The target is a DUF1579 family protein from an unclassified Piscinibacter, and the sequence used may represent just one domain of it. Its binding site comprises a helical stretch near the N-terminus and neighbouring strands and loops, which a 94-residue minibinder approaches with its fourth and fifth helices. Nothing here has been measured: every structure and outcome comes from computational prediction.

Target sequence: MANASAPHPGPAHRRLDVFVGGWQMTGRQFETSFGPAAPVQARERYDWLPGGFFLVHRFDGKLGEQDMACIEVIGPDGAGGYFQHAFYNDGLAMHWRAQERDGRWTIEGDWPAQPQPVRVRCTVRFAAGNRSRHAVWERSSDGRDWQTFWDVTATRQDPRE

Starting binder sequence: MSEKLDPDNVTEEQRKQILEEALAKLSPEDLEGIKNLPPELQEKLEQFKKDFLAAKTVEEMGEVLEKHTPLFLENEALMKFNSKIFDVIDEKMQ

Folding the sequences together gives this model.
Amino acid sequence: MANASAPHPGPAHRRLDVFVGGWQMTGRQFETSFGPAAPVQARERYDWLPGGFFLVHRFDGKLGEQDMACIEVIGPDGAGGYFQHAFYNDGLAMHWRAQERDGRWTIEGDWPAQPQPVRVRCTVRFAAGNRSRHAVWERSSDGRDWQTFWDVTATRQDPRE
Amino acid sequence: MSEKLDPDNVTEEQRKQILEEALAKLSPEDLEGIKNLPPELQEKLEQFKKDFLAAKTVEEMGEVLEKHTPLFLENEALMKFNSKIFDVIDEKMQ
């Protein structure tokens, strides 16, 4: 068996449906050792890979004047959360872990840095209605003191009827 | 108990129980929020309940939940109710 679940996607997969569709992201990068303050703009799209087991997320846009792009695959991790494996246009590959509680999503991972990785987390909240979500990305060297480096809002590009 | 869902055969009583258990997991404030929804959202919620009770498989329940995602994102109480519905289904699939 390639998977512990039934031959159809289960409830854990369907929990991700809140992301499905196209979005326009806007916001800010704050100055940290990750980089200077800059505006963030991107188009995003989340689509199910045929079969419904993996959600594919793509975004492309600008961080200041620099192009940024990502392709990311998301699915249940078998332990009540979600893996996210992301590939960025600068050659970085990241493994994120995500969880959902009461409509709020938390995403975590370790960003490569010297002399050791920096912890990163994101908290995502959906606004009332099916029109926007807010994501705050934070970094920490010690897991205790957290510093915001991205604050972004994504608004649906294709309003639902 | 043997309350584990059969993915291919979910009874109407089991579907009713899922909704009841999800509501029981909400705070009184969130329950009040659902009770006081605007009439348009109340109609959409009633349609969701009808669709959910008509679903006969776990796959069909997931399709109903996906179809009604826009409703569940209309306000915080509905978002929490949606989360609790998924939590109850997950518990019963284990």

In the starting design, the first baseline, binder helix 4 runs past target H8, P11, D17 and V18, and its L73 reaches the loop containing target G129 and N130. On helix 5, binder F86 rests against target P11, R14 and R15. Binder D87 and D90 pair with target R15, while K80, S83 and K84 gather around target D102.

The first mutant carries G62F and M79Q, and its predicted binding is much stronger than that of the baseline. Binder G62, on helix 4, only grazes target R14, whereas phenylalanine covers G10, P11 and R14, plausibly filling space that glycine leaves empty. On helix 5, glutamine turns the slight contact of M79 into a hydrogen bond with the backbone of target F126. Elsewhere, binder E76 gains a salt bridge to target R104, and D90 and M93 settle against P11, while V58 and E59 lose their packing. The gain cannot be divided between the mutations, and both enter the baseline.

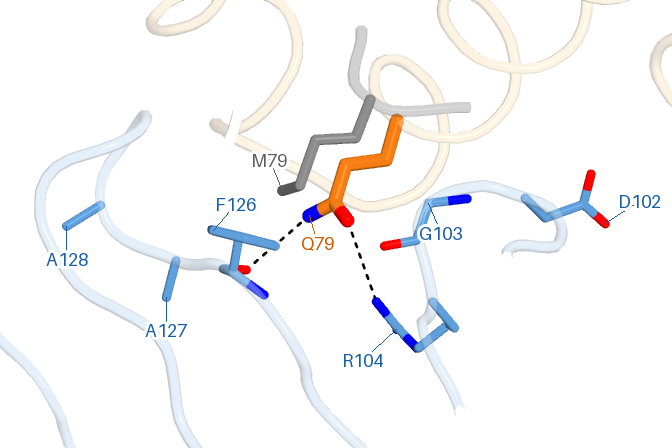
M79Q near target D102, R104 and F126, with the old side chain in gray, the new one in orange and target residues in blue. The close-ups each come from a single predicted structure, whose polar contacts are dashed; the description keeps to bonds found in a majority of the models.

With E76P and D87A, both on helix 5, the modelled interface is far less stable, and no reliable placement of the binder emerges. The baseline uses E76 and D87 for salt bridges to target R104 and R15, respectively. Neither replacement is charged, and proline may also distort the helix, so either could be responsible. The baseline is retained.

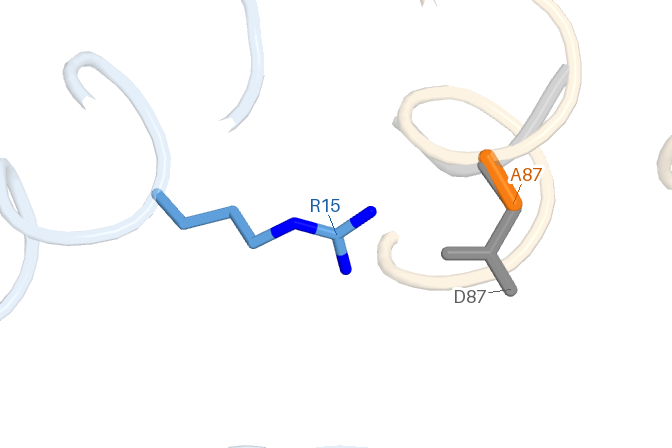
D87A beside target R15, with the mutant superimposed on the earlier pose.

For Q79M with F86R, the prediction is a large reduction in binding, with no dependable pose, and the pair is dropped. Methionine gives up the hydrogen bond to target F126, although the starting design docks with it. Suspicion therefore falls more on F86R, which replaces a ring lying against target P11, R14 and R15 with a positive charge beside those arginines.

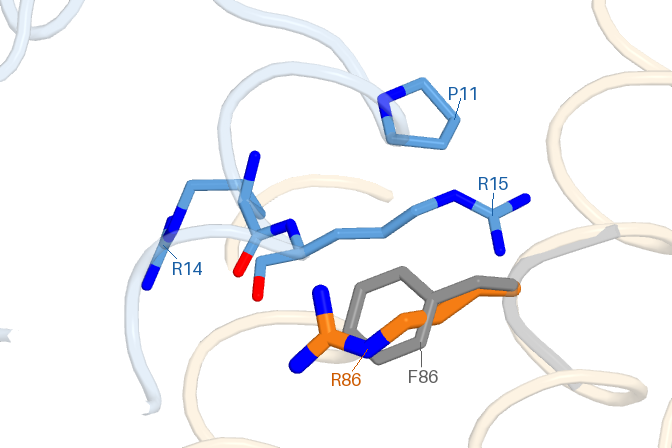
F86R with target P11, R14 and R15, the mutant overlaid on the earlier pose.

The Q79I and F86Y mutant is expected to bind far less tightly than the baseline, and its position on the target is uncertain. Isoleucine cannot make the side-chain hydrogen bond to target F126. Tyrosine preserves the ring that meets P11, R14 and R15, but adds a hydroxyl that may lack room or a partner. Neither mutation is kept.

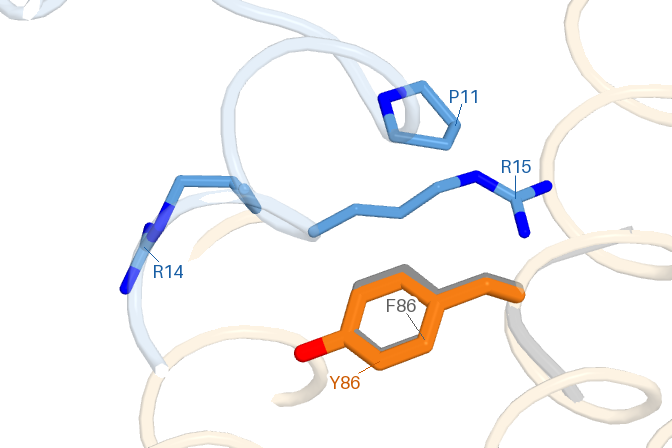
F86Y against target P11, R14 and R15, shown in the earlier pose.

Combining L73S and D87E probably costs a great deal of predicted affinity, and leaves no trustworthy complex. Binder L73 lies against target F126, G129 and N130, with a backbone hydrogen bond to G129, and serine offers much less nonpolar surface there. Glutamate keeps the charge with which D87 engages target R15, but its extra length may misplace it. The baseline stands.

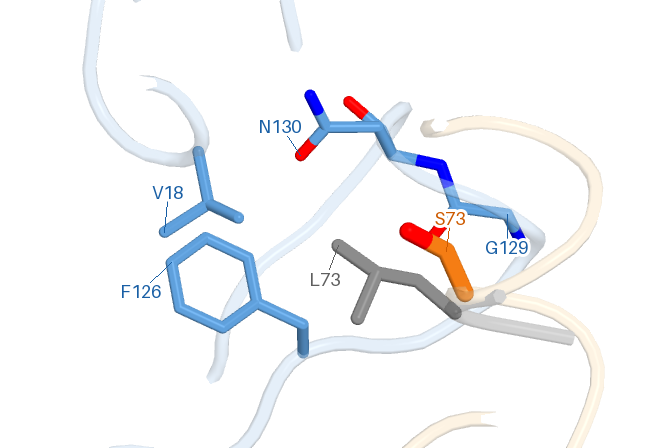
L73S among target V18, F126, G129 and N130, with the mutant placed on the earlier pose.

Computed affinity worsens sharply with E66F and S83V, and the binder cannot be docked with confidence. E66, on helix 4, forms a salt bridge with target R14 while lying close to the like charge of D17, so phenylalanine removes both an attraction and a possible repulsion. Valine removes the hydroxyl of binder S83, a residue that hydrogen-bonds to target E100 and the backbone of D102. This pair is also discarded.

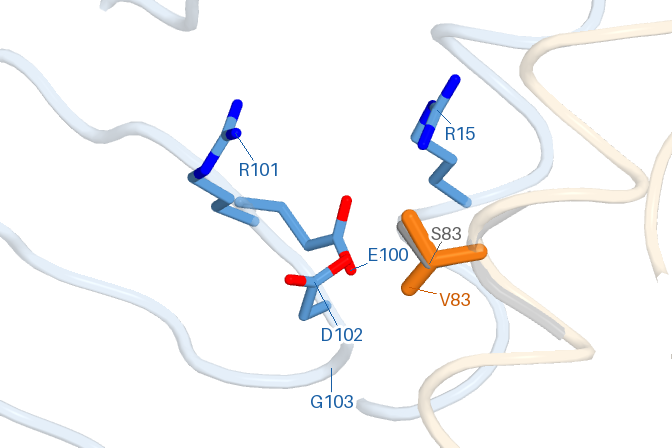
S83V near target R15, E100 and D102, the mutant superimposed on the earlier pose.

The mutant bearing F62D and L73V has far weaker predicted binding than the baseline and no well-defined pose. Aspartate puts a small, charged group where the ring covered target G10, P11 and R14, while valine shortens the side chain facing F126 and the G129 loop. Either loss of nonpolar surface could matter, and neither mutation is adopted.

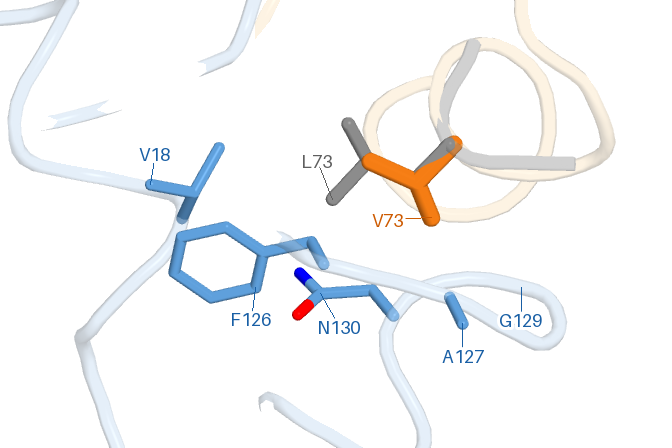
L73V with target V18, F126, A127, G129 and N130.

After E63K and E66F on helix 4, the predicted interface is much less stable, so the baseline holds. Position 63 merely brushes target R14 with either side chain. F66 still touches D17 but loses the salt bridge to R14, and further away binder L73 releases G129 and E76 releases R104. Replacing an acid with a ring and another with a base plausibly suits the neighbouring arginine poorly. Because a pose survives with F66 here, S83V may have contributed to its earlier disappearance.

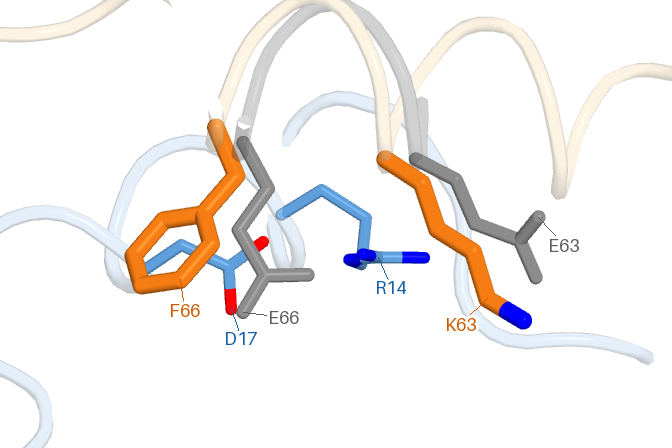
E63K and E66F beside target R14 and D17.

The prediction for T69L with K80R is enhanced binding. Binder T69, on helix 4, contacts target N130, whereas the larger, nonpolar leucine lies against D17 and V18, of which the valine is a natural hydrophobic partner. On helix 5, arginine rests against target D102 as lysine did, keeping a positive charge near that acid. The visible change is at position 69, but its contribution is not isolated, and both mutations join the baseline.

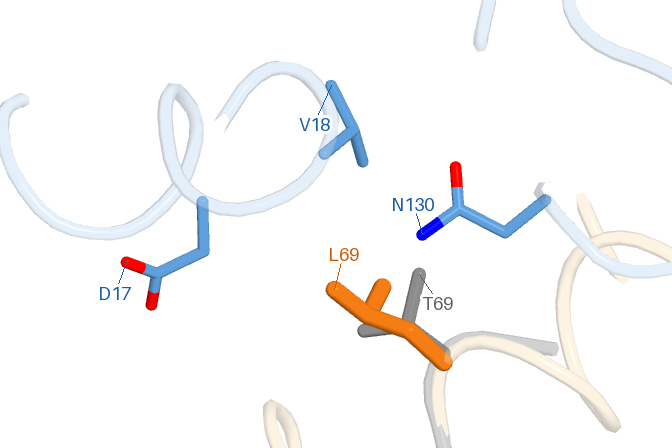
T69L with target D17, V18 and N130.

The L73V and E74R mutant is predicted to bind much less tightly than this new baseline. Valine remains against target F126, G129 and N130, but loses V18 and the backbone hydrogen bond to G129. Its neighbour at position 74 hardly reaches G129 before or after the charge reversal, so direct contacts reveal little about that mutation. Binder E59 also loses a salt bridge to target R14. The pair is set aside.

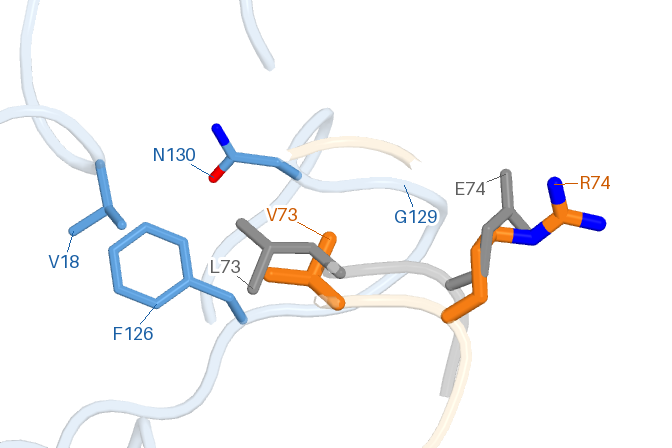
L73V and E74R near target V18, F126, G129 and N130.

P70N with F86W gives a probable loss of computed affinity and is not carried forward. Binder P70, on helix 4, skims target G129 and N130, while asparagine makes no lasting contact. The binder adopts a different pose, in which W86 lies against target R125, F126, A127, R133 and H134 instead of P11, R14 and R15. The larger ring may not fit the original site, although removing the proline could also alter the helix.

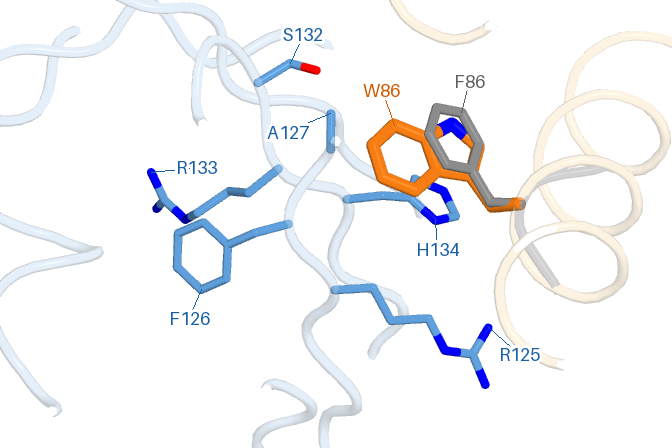
F86W with target R125, F126, A127, R133 and H134, the previous binder overlaid on the new pose.

With L73V and K84R, predicted affinity improves, and both pass into the baseline. Valine again gives up target V18, but here it adds A127 and keeps the backbone hydrogen bond to G129. Arginine preserves the salt bridge from binder position 84 to target D102, while S83 loses its hydrogen bond to E100 and its packing against D102. Valine is thus acceptable at position 73, which suggests that its earlier outcomes owe much to its partners, F62D and E74R.

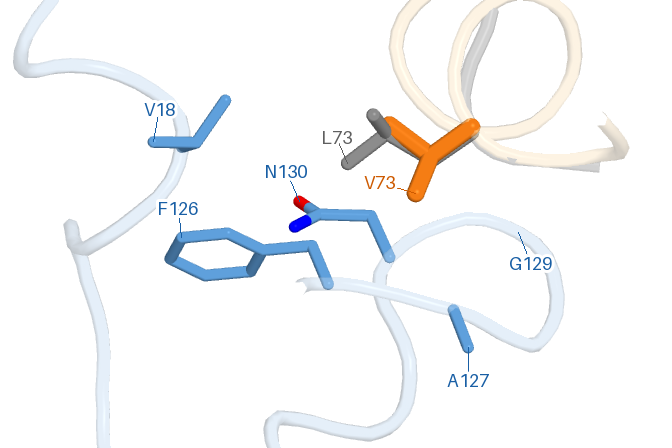
L73V against target V18, F126, A127, G129 and N130.

Modelled binding of the F62L and E74Q mutant is on par with the baseline, which remains in place. Leucine covers target G10, P11 and R14 just as phenylalanine does, suggesting that hydrophobic bulk matters more here than aromaticity. Glutamine at position 74 stays at the fringe of G129. Binder E59, S83 and D90 gain contacts with target H8, E100 and R15, respectively, without evident net benefit.

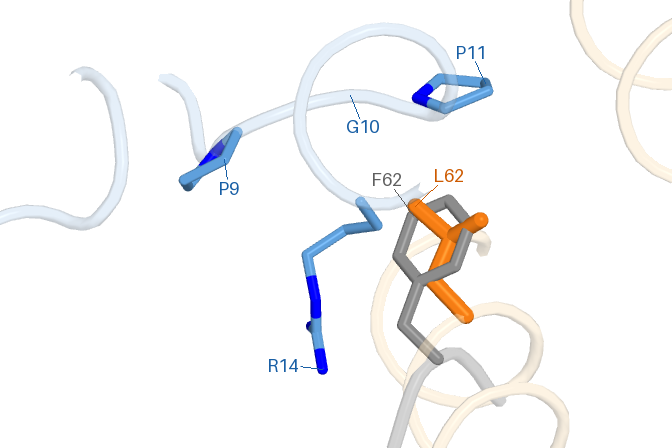
F62L beside target P9, G10, P11 and R14.

R84P and M93S, both on helix 5, yield a far less stable modelled interface and are not kept. Proline abolishes the salt bridge to target D102 and probably disturbs the helix, while serine appears too short to replace methionine against P11. Binder S83 regains its hydrogen bond to target E100, but E66 loses its packing on D17, and V73 parts from A127.

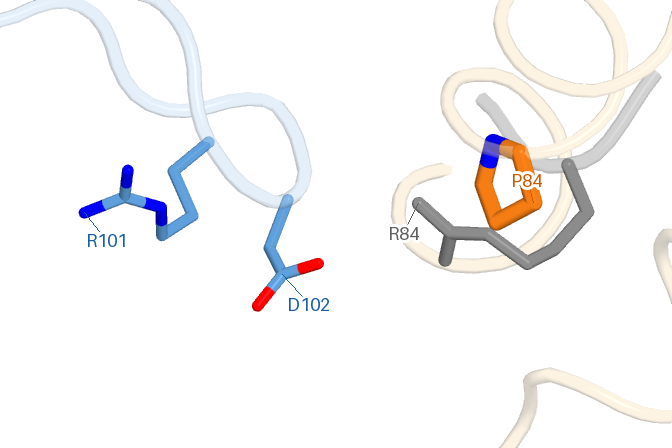
R84P near target R101 and D102.

For V73L with S83T, the prediction is greatly reduced binding without a credible pose, leaving the baseline unchanged. Leucine replaces the valine against target F126, A127 and the G129 loop, but earlier baselines accommodate it, which points toward S83T. Binder S83 only lightly contacts target R15, E100, D102 and G103, so lost contacts explain little. Threonine, like valine, branches at the beta carbon and may crowd the site or weaken the helix.

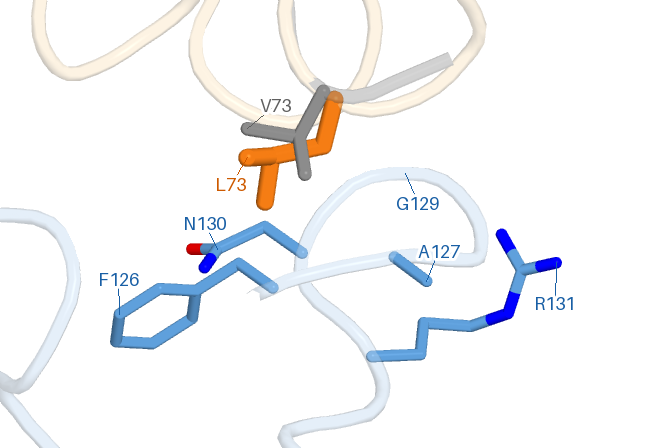
V73L with target F126, A127, G129 and N130, the mutant superimposed on the earlier pose.

The best design overall carries G62F, T69L, L73V, M79Q, K80R and K84R. Its interface is confidently modelled, and its predicted binding is far better than that of the starting design.

Final binder sequence: MSEKLDPDNVTEEQRKQILEEALAKLSPEDLEGIKNLPPELQEKLEQFKKDFLAAKTVEEMFEVLEKHLPLFVENEALQRFNSRIFDVIDEKMQ

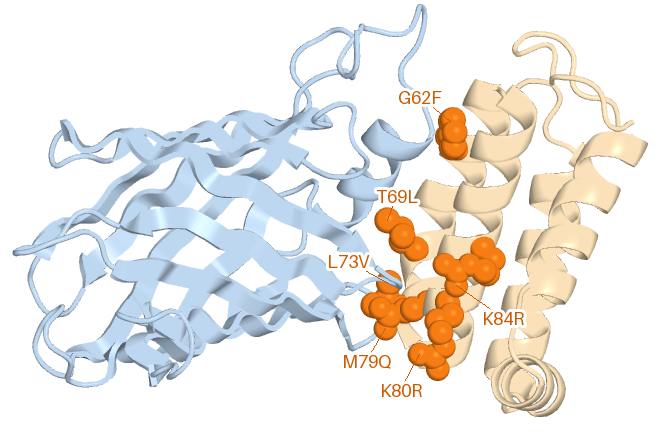
The final complex, with the target in pale blue, the binder in pale orange and side chains that differ from the start as orange spheres.

Although paired mutations leave individual contributions uncertain, the predictions favor hydrophobic cover of the target's helical stretch: phenylalanine or leucine at binder position 62 over G10, P11 and R14, leucine at 69 against V18, phenylalanine at 86 against P11, R14 and R15, and methionine at 93 beside P11. Valine or leucine at 73 meets F126 and the G129 loop, ideally with the backbone hydrogen bond intact. Around these, they favor complementary charges, with binder E59 and E66 facing target R14, D87 facing R15, and basic residues at 80 and 84 facing D102. Glutamine at 79 accompanies a large gain, though its hydrogen bond is not a steady feature of the final interface. The predictions argue against charge at 62 or 86, larger rings at 86, branched replacements for S83, new positive charges at 63 or 74, loss of the acids at 66 and 87, and proline in helix 5.